# An antibody Fv against an Anaerofustis heavy metal-binding domain

We started with an antibody Fv modelled against a heavy metal-binding domain-containing protein from Anaerofustis.

The starting design: VH: QVQLQQSGAEVMKPGASVKISCKGTGYIFTELEIEWVKQRPGHGLERIGEINPENGQTNYNEKFRGKATFTADKSSKTAYMQLSSLTSEDSAVYYCARPPPFAPGMAYWGQGTSVTVSS VL: DVLMTQTPLSLPVSLGDQASISCRSSQSLLDSNDDTWLEWYLQKPGQSPKLLIYKVSNRFSGVPDRFSGSGSGTDFTLKISRVEAEDLGVYYCFQDSLSPSTFGGGTKLEIK

The target: MKNDIMLTTTETIPGKELEILGMVRGEGIQTNSFSKARADATKNMVKVAQNKQADAIISIRYASSPRIKEKAEILAYGTAVKFK

The predicted pose of the binder on its target:
């Protein structure tokens, strides 16, 4: 509830000093929806960052990793950080 | 700033094909899907489908299978929709859109491309 | 296909009024993962649609907090607490829970 994790594709957050906690990843798999697969991937990545007590995830990227042609398979990854 | 710039209006004859472009700038083009939406006056909005520019995967609403064909060119950061065998039912404004990076939805839209099919 | 029925079709208001727009689906939008992929869009005259709300109740970035979404299952509501001139236009609900994804028919928010 108060575990809002800030998300950004940038490597820095203005006004914040960052402690690196490590890489986090999440996968989303959906039939016929890249949008839903991306949302699931992001949610699963955020759960991993929450378990690390992160304040934010920086350098977020997405990649496709389909094992089956008919599925939307999206990988989210980034760096979990804590504010100093 | 994210921008989707679409090609200009088209006036076409029945039976022809048309190709609409959508150039995405201000973000990493290959990371986010491009959605296509049709709007006819009096018929509301219809989602046609989507393309993943990274690998060319597509998803079509079944109503548009065989009517619409999506492609994407990574080097020019441009998605395309081709409409084939045009009829008056294809006269509409066509939009491309992309999601926000961290949420679902169609957050950023092109300005629309009007296609008019007249005999 | 999932039918999305919006009411009212037209909603005349005075500036500063509260507005409430209903969207009803012909099937439940709750999926097997307990997600509901319902969105709200505003289209002003001569403009492209704009995303307001995703997943029933989440405001997209930059959307004023006078907009709120609620509902579950088959019944969903968009509320505008104090209508401003910039809020006028046609509102669409959209579902992506069931294939094919479908829009509602629209609700025009207009001045009395």
């Amino acid at each position: 509830m108060k575990n809002d994790i800030m998300l950004t594709t940038t490597e820095t957050i203005p006004g914040k000093e960052l402690e690196i906690l490590g890489m986090v990843r999440g996968e989303g798999i959906q039939t016929n929806s890249f949008s839903k697969a991306r949302a699931d991937a992001t949610k699963n990545m955020v759960k991993v960052a929450q378990n690390k007590q992160a304040d934010a995830i920086i350098s977020i990227r997405y990649a496709s990793s389909p094992r089956i042609k008919e599925k939307a398979e999206i990988l989210a990854y980034g760096t979990a950080v804590k504010f100093k | 700033q994210v921008q989707l710039q679409q090609s200009g209006a088209e006036v076409m004859k029945p039976g022809a094909s048309v190709k609409i472009s959508c150039k995405g700038t201000g973000y990493i083009f290959t990371e986010l899907e491009i959605e296509w939406v049709k709007q006819r006056p009096g018929h509301g909005l219809e989602r046609i489908g989507e393309i993943n520019p990274e690998n060319g995967q597509t998803n079509y609403n079944e109503k548009f299978r065989g009517k619409a064909t999506f492609t994407a060119d990574k080097s020019s950061k441009t998605a395309y929709m081709q409409l084939s065998s045009l009829t008056s039912e294809d006269s509409a404004v066509y939009y491309c859109a992309r999601p926000p990076p961290f949420a679902p939805g169609m957050a950023y839209w092109g300005q629309g491309t009007s296609v008019t099919v007249s005999s | 296909d999932v039918l999305m029925t919006q009411t009212p079709l037209s909603l005349p208001v005075s500036l500063g009024d509260q507005a409430s727009i209903s969207c009803r689906s012909s099937q439940s939008l709750l999926d097997s993962n307990d997600d509901t992929w319902l969105e709200w869009y505003l289209q002003k005259p001569g403009q492209s649609p704009k995303l307001l709300i995703y997943k029933v109740s989440n405001r997209f970035s930059g959307v004023p907090d006078r907009f709120s979404g609620s509902g579950s299952g088959t019944d969903f509501t968009l509320k505008i607490s104090r209508v401003e001139a910039e809020d006028l236009g046609v509102y669409y609900c959209f579902q992506d829970s069931l294939s094919p994804s479908t829009f509602g028919g629209g609700t025009k928010l207009e001045i009395k």

The Fv sat over a target helix running from Phe34 to Lys43. VH gathered around Phe34 and Arg38 and reached the strand from Arg61 to Ser64, while VL met Lys36, Asp40 and Lys43.

Every structure and outcome here was computed, and none was measured at the bench. Antibody residues carry VH or VL and are numbered sequentially along each chain; unmarked residues are the target's. Each design was compared with its parent, the best design up to then.

## 1. VL position 35

We began with VL Asp35 to His. The aspartate formed a salt bridge with Lys43 but lay near the like-charged Asp40. The substitution was predicted to be damaging. Histidine hardly reached either residue, probably giving up a polar contact without replacing it.

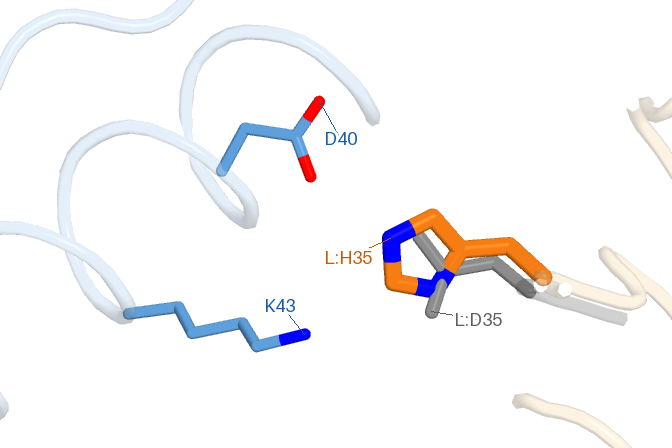
VL Asp35 to His beside Asp40 and Lys43, with the old side chain gray, the new one orange and target residues blue. Here and below, any dashes link polar atoms that lie close in one sampled model; the text follows the consensus of the predictions, so the two can differ.

## 2. VH positions 57 and 104, VL position 96

Next came VH Gln57 to Asp, VH Pro104 to Trp and VL Asp96 to Leu. The glutamine had hydrogen-bonded to the Lys69 and Lys71 backbone, the proline touched Ala39, and the aspartate bonded to Ser33 and Lys36.

Together they were predicted to be damaging. Tryptophan still met Ala39, but the bonds to Lys69, Lys71 and Ser33 vanished, and new contacts with Arg67 apparently did not compensate.

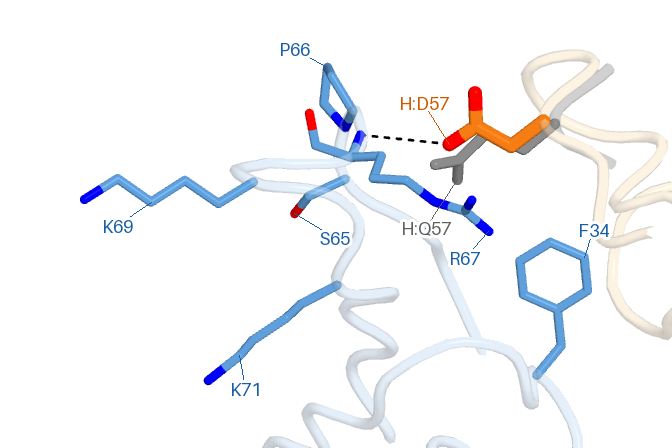
VH Gln57 to Asp, with Phe34, Arg67, Lys69 and Lys71.

## 3. VH position 52

VH Asn52, which lay against Phe34 and hydrogen-bonded to Ser64, became Phe. This was predicted to be tolerated, and the parent stayed. The ring contacted Phe34, Ala63, Ser64 and Ile74, so broader packing may have balanced the lost bond.

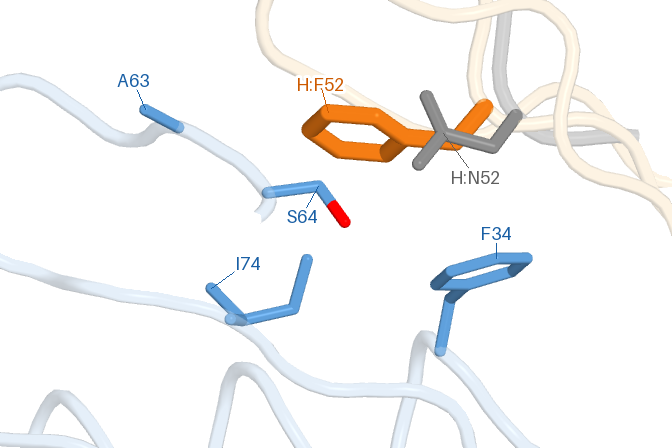
VH Asn52 to Phe among Phe34, Ala63, Ser64 and Ile74.

## 4. VH position 33

VH Glu33 to Ala removed a side chain that touched Phe34, bonded to the Ser35 backbone and paired with Arg38. The prediction was essentially unchanged, so we kept the parent. Alanine retained only the Phe34 contact. Perhaps the salt bridge had barely repaid the cost of taking a charge out of water.

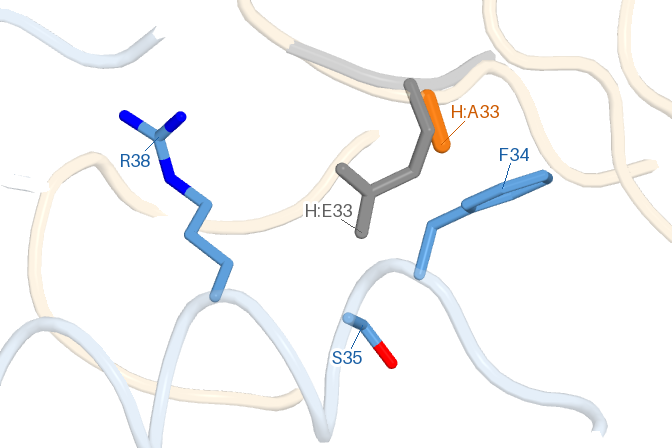
VH Glu33 to Ala, facing Phe34, Ser35 and Arg38.

## 5. VH position 50

VH Glu50 rested against Phe34 and hydrogen-bonded to its backbone. Changing it to Asn was predicted to be damaging. The packing survived but the bond did not, plausibly because asparagine is a carbon shorter.

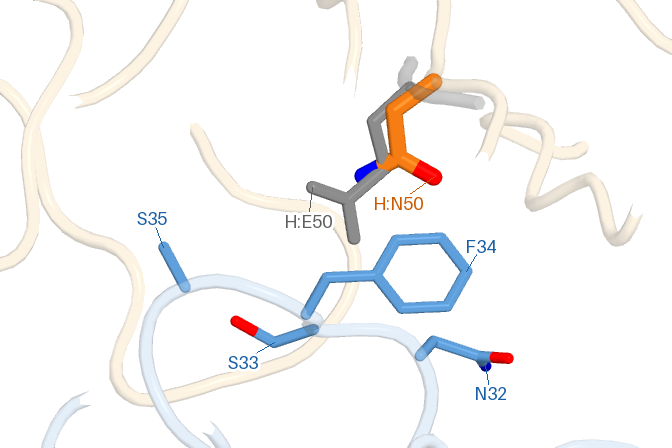
VH Glu50 to Asn, alongside Asn32 through Ser35.

## 6. VL position 35

VL Asp35 to Gln neutralized the residue between Asp40 and Lys43. The design came out level, a substitution predicted to be tolerated but not adopted. Glutamine hydrogen-bonded to Asp40, and turning that repulsion into a bond may have offset losing the Lys43 salt bridge.

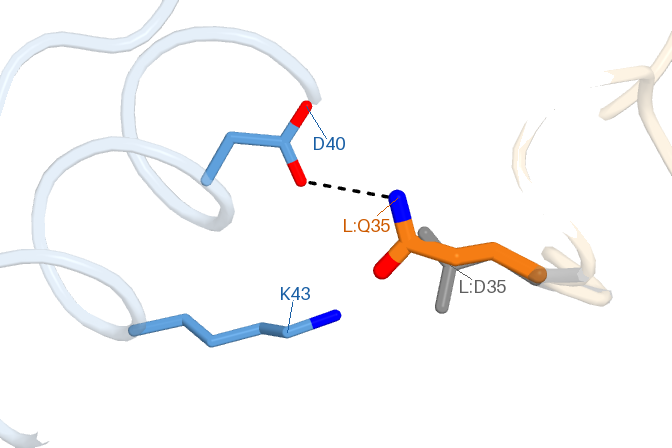
VL Asp35 to Gln, near Asp40 and Lys43.

## 7. VH positions 33 and 102, VL position 96

This design combined VH Glu33 to Asp, VH Phe102 to Asp and VL Asp96 to Asn. The glutamate had engaged Ser35 and Arg38, and the aspartate Ser33 and Lys36. The phenylalanine had nestled among Leu7, Thr8, Thr9, Ile60 and Tyr62.

The combination was predicted to be damaging. VL Asn96 preserved its contacts, and VH Asp33 kept Arg38 but lost Ser35. VH Asp102 touched just Leu7 and Thr42. A charge suits that largely nonpolar patch poorly, though its share of the damage was not isolated.

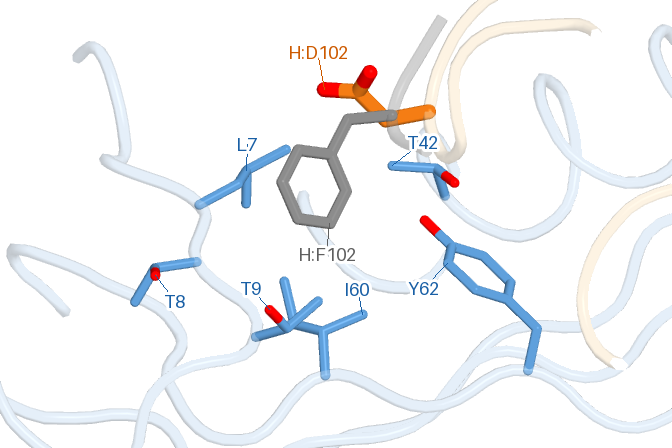
VH Phe102 to Asp, with Leu7, Thr42, Ile60 and Tyr62.

## 8. VH positions 32 and 102, VL position 37

We then tried VH Leu32 to Glu, VH Phe102 to Pro and VL Trp37 to Tyr. The leucine had leaned on Arg38, the phenylalanine occupied the Leu7 patch, and the tryptophan covered Lys36 and Ala39.

These were predicted to be severely damaging. The Fv shifted on the target, glutamate scarcely met Arg38, and proline made no lasting contact. Tyrosine gained a bond to Asp40, which seemingly could not make up for so much lost packing.

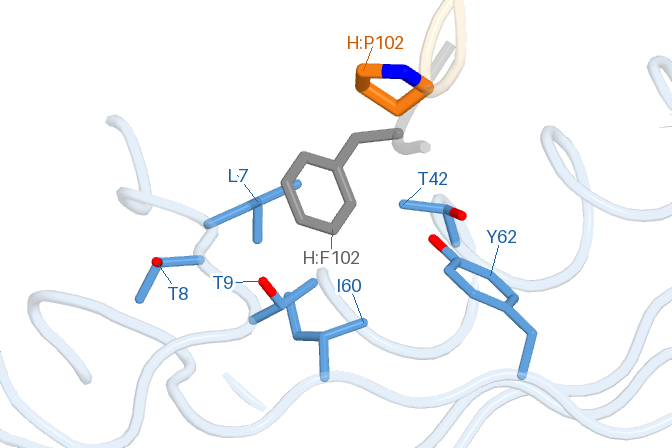
VH Phe102 to Pro, with Leu7, Thr9, Ile60 and Tyr62.

## 9. VL position 97

VL Ser97, which only grazed Lys36, became Glu. The change was predicted to be damaging. The new residue bonded to Lys36 through its own backbone and formed no salt bridge; these contacts did not explain the decline.

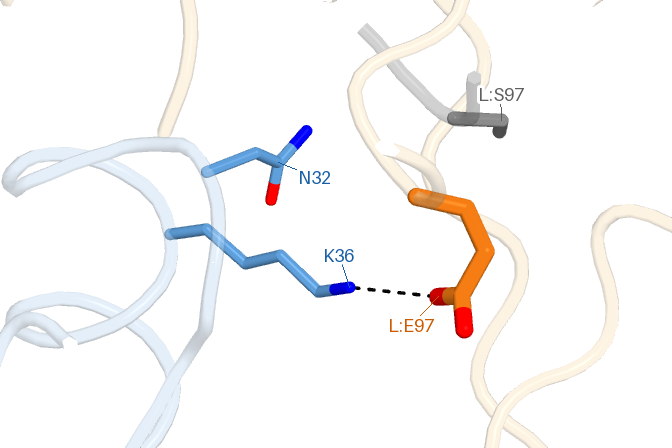
VL Ser97 to Glu, near Asn32 and Lys36.

## 10. VH positions 31, 33 and 57

Here we made VH Glu31 to Gly, VH Glu33 to Asp and VH Gln57 to His. The glutamates had paired with Arg61 and Arg38 respectively, and the glutamine had bonded to Lys69 and Lys71.

The set was predicted to be damaging. Both salt bridges disappeared, and histidine lay against Phe34 and Pro66 without the glutamine's bonds. Any of these losses could have contributed.

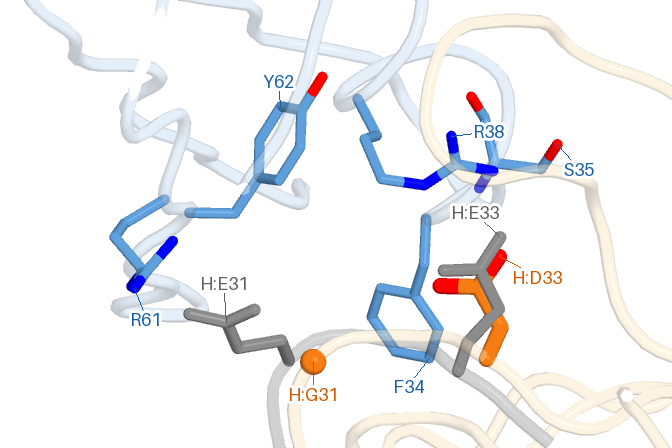
VH Glu33 to Asp and VH Glu31 to Gly, with Ser35, Arg38 and Arg61.

## 11. VH positions 32, 58 and 101

The substitutions were VH Leu32 to Met, VH Thr58 to Asp and VH Pro101 to Thr. The leucine had contacted Arg38, the threonine brushed Phe34, and the proline's backbone bonded to Tyr62.

This design was predicted to be advantageous and became the parent. Methionine reached both Arg38 and Tyr62, while VH Asp58 made no stable contact and VH Thr101 only glancing ones. The flexible methionine's extra packing offered a possible explanation, but it was never tested alone.

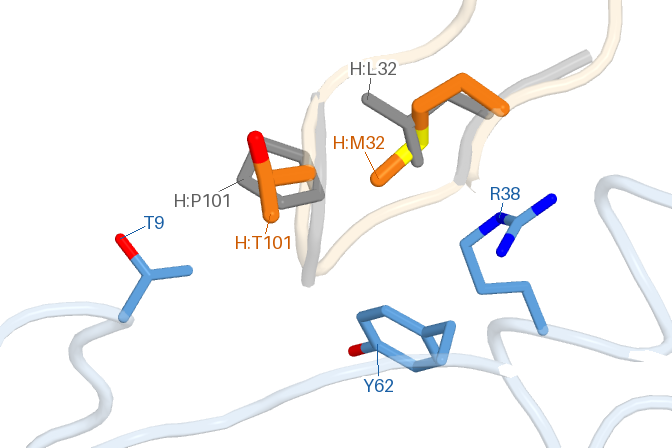
VH Pro101 to Thr and VH Leu32 to Met, with Thr9, Arg38 and Tyr62.

## 12. VH position 51

VH Ile51 to Leu altered a residue with only a marginal Phe34 contact. It was predicted to be tolerated and was not carried forward. Leucine stayed equally peripheral, so the target presumably sensed little difference.

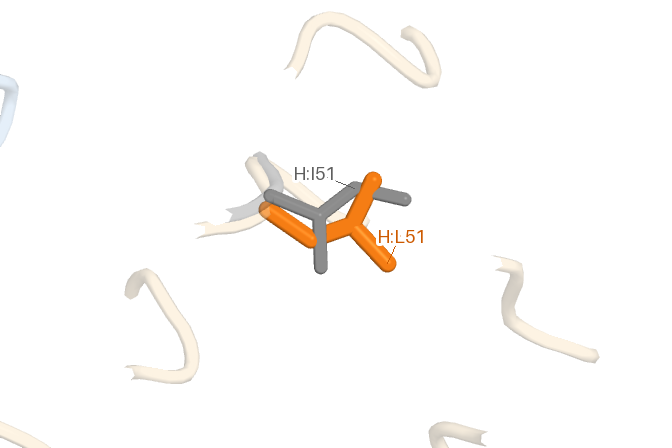
VH Ile51 to Leu, with no target residue close enough to draw.

## 13. VL position 35

We returned to the partner of Lys43 with VL Asp35 to Tyr. The ring was predicted to be damaging. It lay against Lys43 without a polar bond. Taken with histidine and glutamine, this suggested that the position needed a polar link to either Lys43 or Asp40.

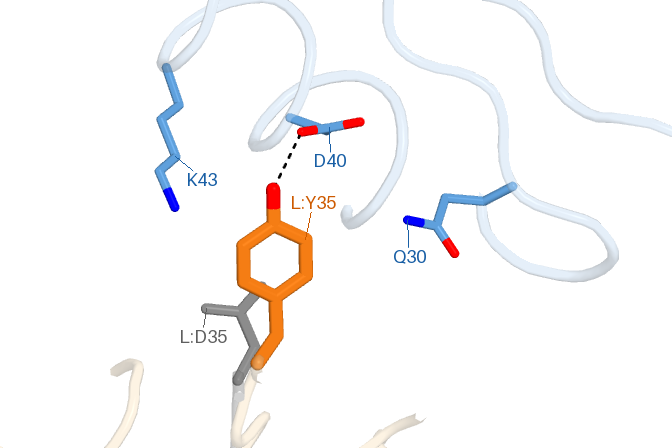
VL Asp35 to Tyr, with Gln30, Asp40 and Lys43.

## 14. VH positions 54 and 102, VL position 96

VH Glu54 to Met came with VH Phe102 to Asn and VL Asp96 to Glu. The original residues had, respectively, hydrogen-bonded to Ser64, covered the Leu7 patch, and bonded to Ser33 and Lys36.

The result was predicted to be highly damaging. Methionine lost the Ser64 bonds, asparagine touched only Leu7, and VL Glu96 traded Ser33 for Ser35. Weakening polar and aromatic contacts together probably accounted for it.

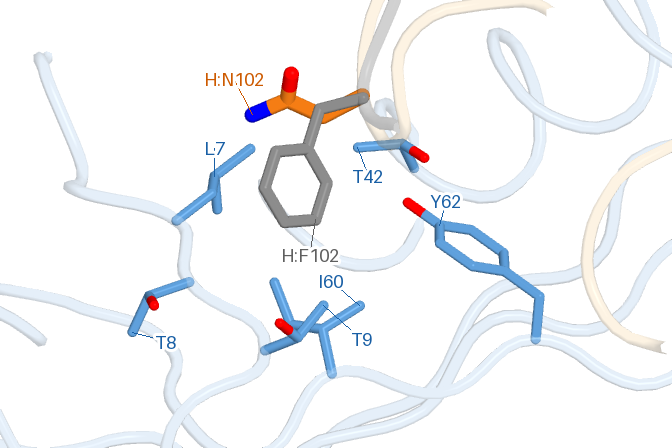
VH Phe102 to Asn, with Leu7, Thr9, Ile60 and Tyr62.

## 15. VH position 33

VH Glu33 to Asn exchanged the salt-bridge partner of Arg38 for a shorter, neutral amide. It was predicted to be advantageous, giving us a new parent. Asparagine stayed against Phe34 and hydrogen-bonded to Ser35 and Arg38, while VH Glu35 gained a bond to Ser35. The amide seemed to satisfy these polar groups, as alanine could not, without burying a charge.

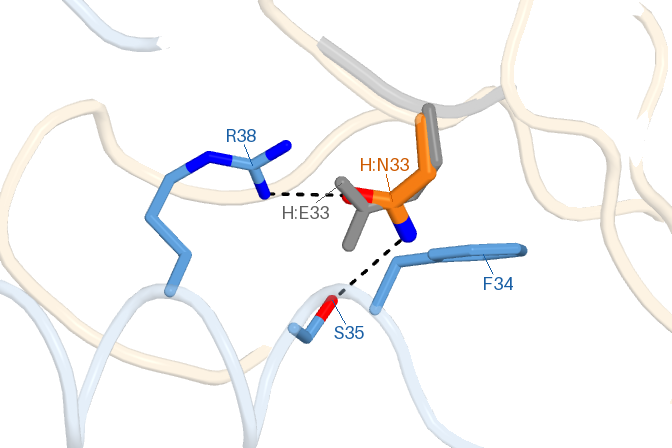
VH Glu33 to Asn, facing Phe34, Ser35 and Arg38.

## 16. VH position 33

VH Asn33, now linking Ser35 and Arg38, became the similarly sized Asp. Restoring the charge was predicted to be damaging. The Arg38 salt bridge returned, but both this residue and VH Glu35 lost their bonds to Ser35. That network appeared to matter more than the ion pair.

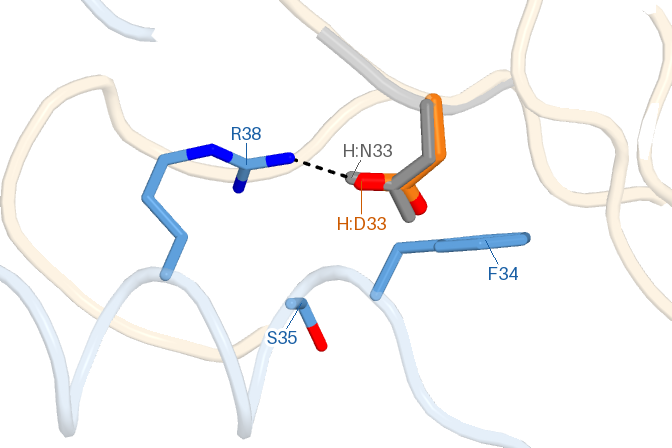
VH Asn33 to Asp, facing Phe34, Ser35 and Arg38.

## 17. VH positions 31 and 50, VL position 97

We combined VH Glu31 to Arg, VH Glu50 to Gln and VL Ser97 to Thr. The first had contacted Arg38, Arg61 and Tyr62, the second bonded to the Phe34 backbone, and the third skimmed Lys36.

They were predicted to be strongly damaging. Glutamine kept the Phe34 bond and threonine's backbone bonded to Lys36, but arginine brought positive charge beside Arg61, and VH Asn33 lost its Ser35 bond. Repulsion was one plausible cause, although the substitutions could not be separated.

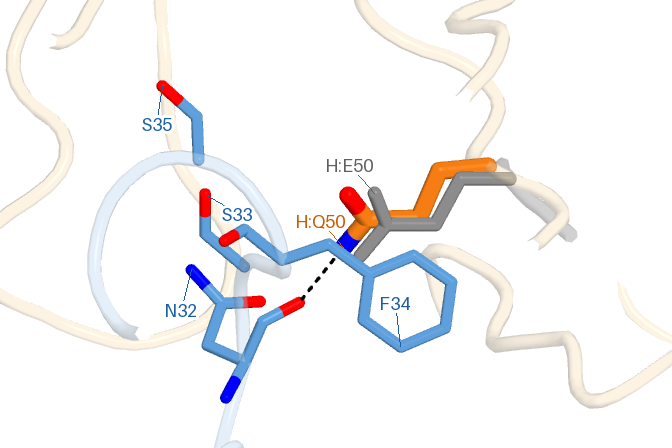
VH Glu50 to Gln, alongside Asn32 through Ser35.

## 18. VH position 50

VH Glu50 to Met replaced the carboxylate at the Phe34 backbone with a nonpolar chain of similar length. This was predicted to be very damaging. Methionine packed without hydrogen-bonding, and VH Asn33 lost its bonds to Ser35 and Arg38, suggesting that the glutamate also supported the neighbouring network.

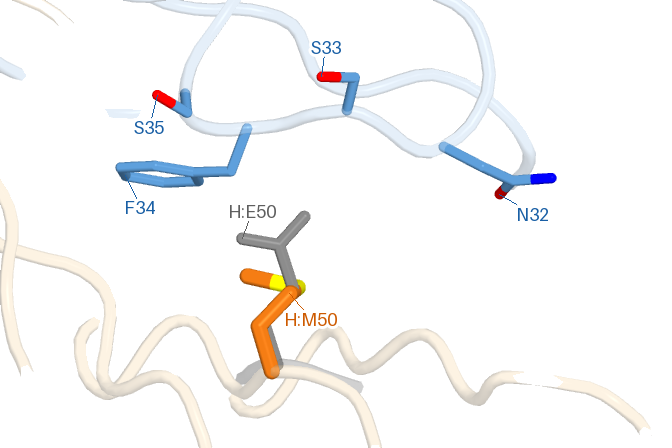
VH Glu50 to Met, alongside Asn32 through Ser35.

## What the predictions favored

The best design was design 15, carrying VH Met32, VH Asn33, VH Asp58 and VH Thr101. It was predicted to improve on the start, with a confidently modelled interface.

Its sequence: VH: QVQLQQSGAEVMKPGASVKISCKGTGYIFTEMNIEWVKQRPGHGLERIGEINPENGQDNYNEKFRGKATFTADKSSKTAYMQLSSLTSEDSAVYYCARPPTFAPGMAYWGQGTSVTVSS VL: DVLMTQTPLSLPVSLGDQASISCRSSQSLLDSNDDTWLEWYLQKPGQSPKLLIYKVSNRFSGVPDRFSGSGSGTDFTLKISRVEAEDLGVYYCFQDSLSPSTFGGGTKLEIK

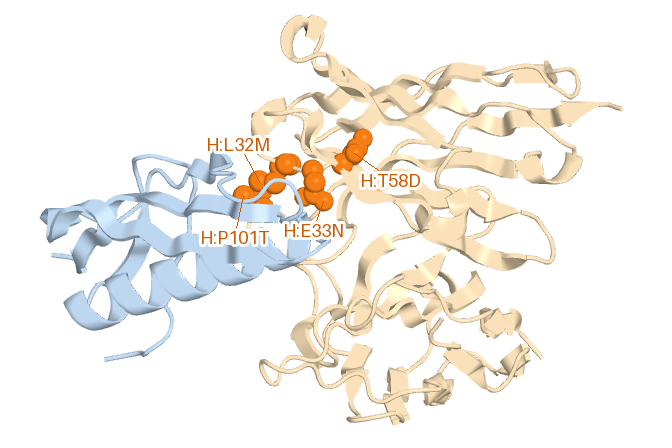
The whole final complex, with the target pale blue, the binder pale orange and side chains that differ from the start as orange spheres.

Around Phe34, Ser35 and Arg38, the predictions favored glutamate at VH 50 and a neutral amide at VH 33. At VL 35 they favored aspartate or glutamine, each able to make a polar link, over rings. VH 52 accepted either an amide or an aromatic.

On the weaker evidence of combined substitutions, they favored an aromatic at VH 102 against Leu7, Ile60 and Tyr62, methionine at VH 32, and keeping the polar contacts of VH Glu31, VH Glu54, VH Gln57 and VL Asp96. They argued against shortening VH 50 or making it nonpolar, against acids at VL 97 or aspartate at VH 33, and, more tentatively, against positive charge beside Arg61.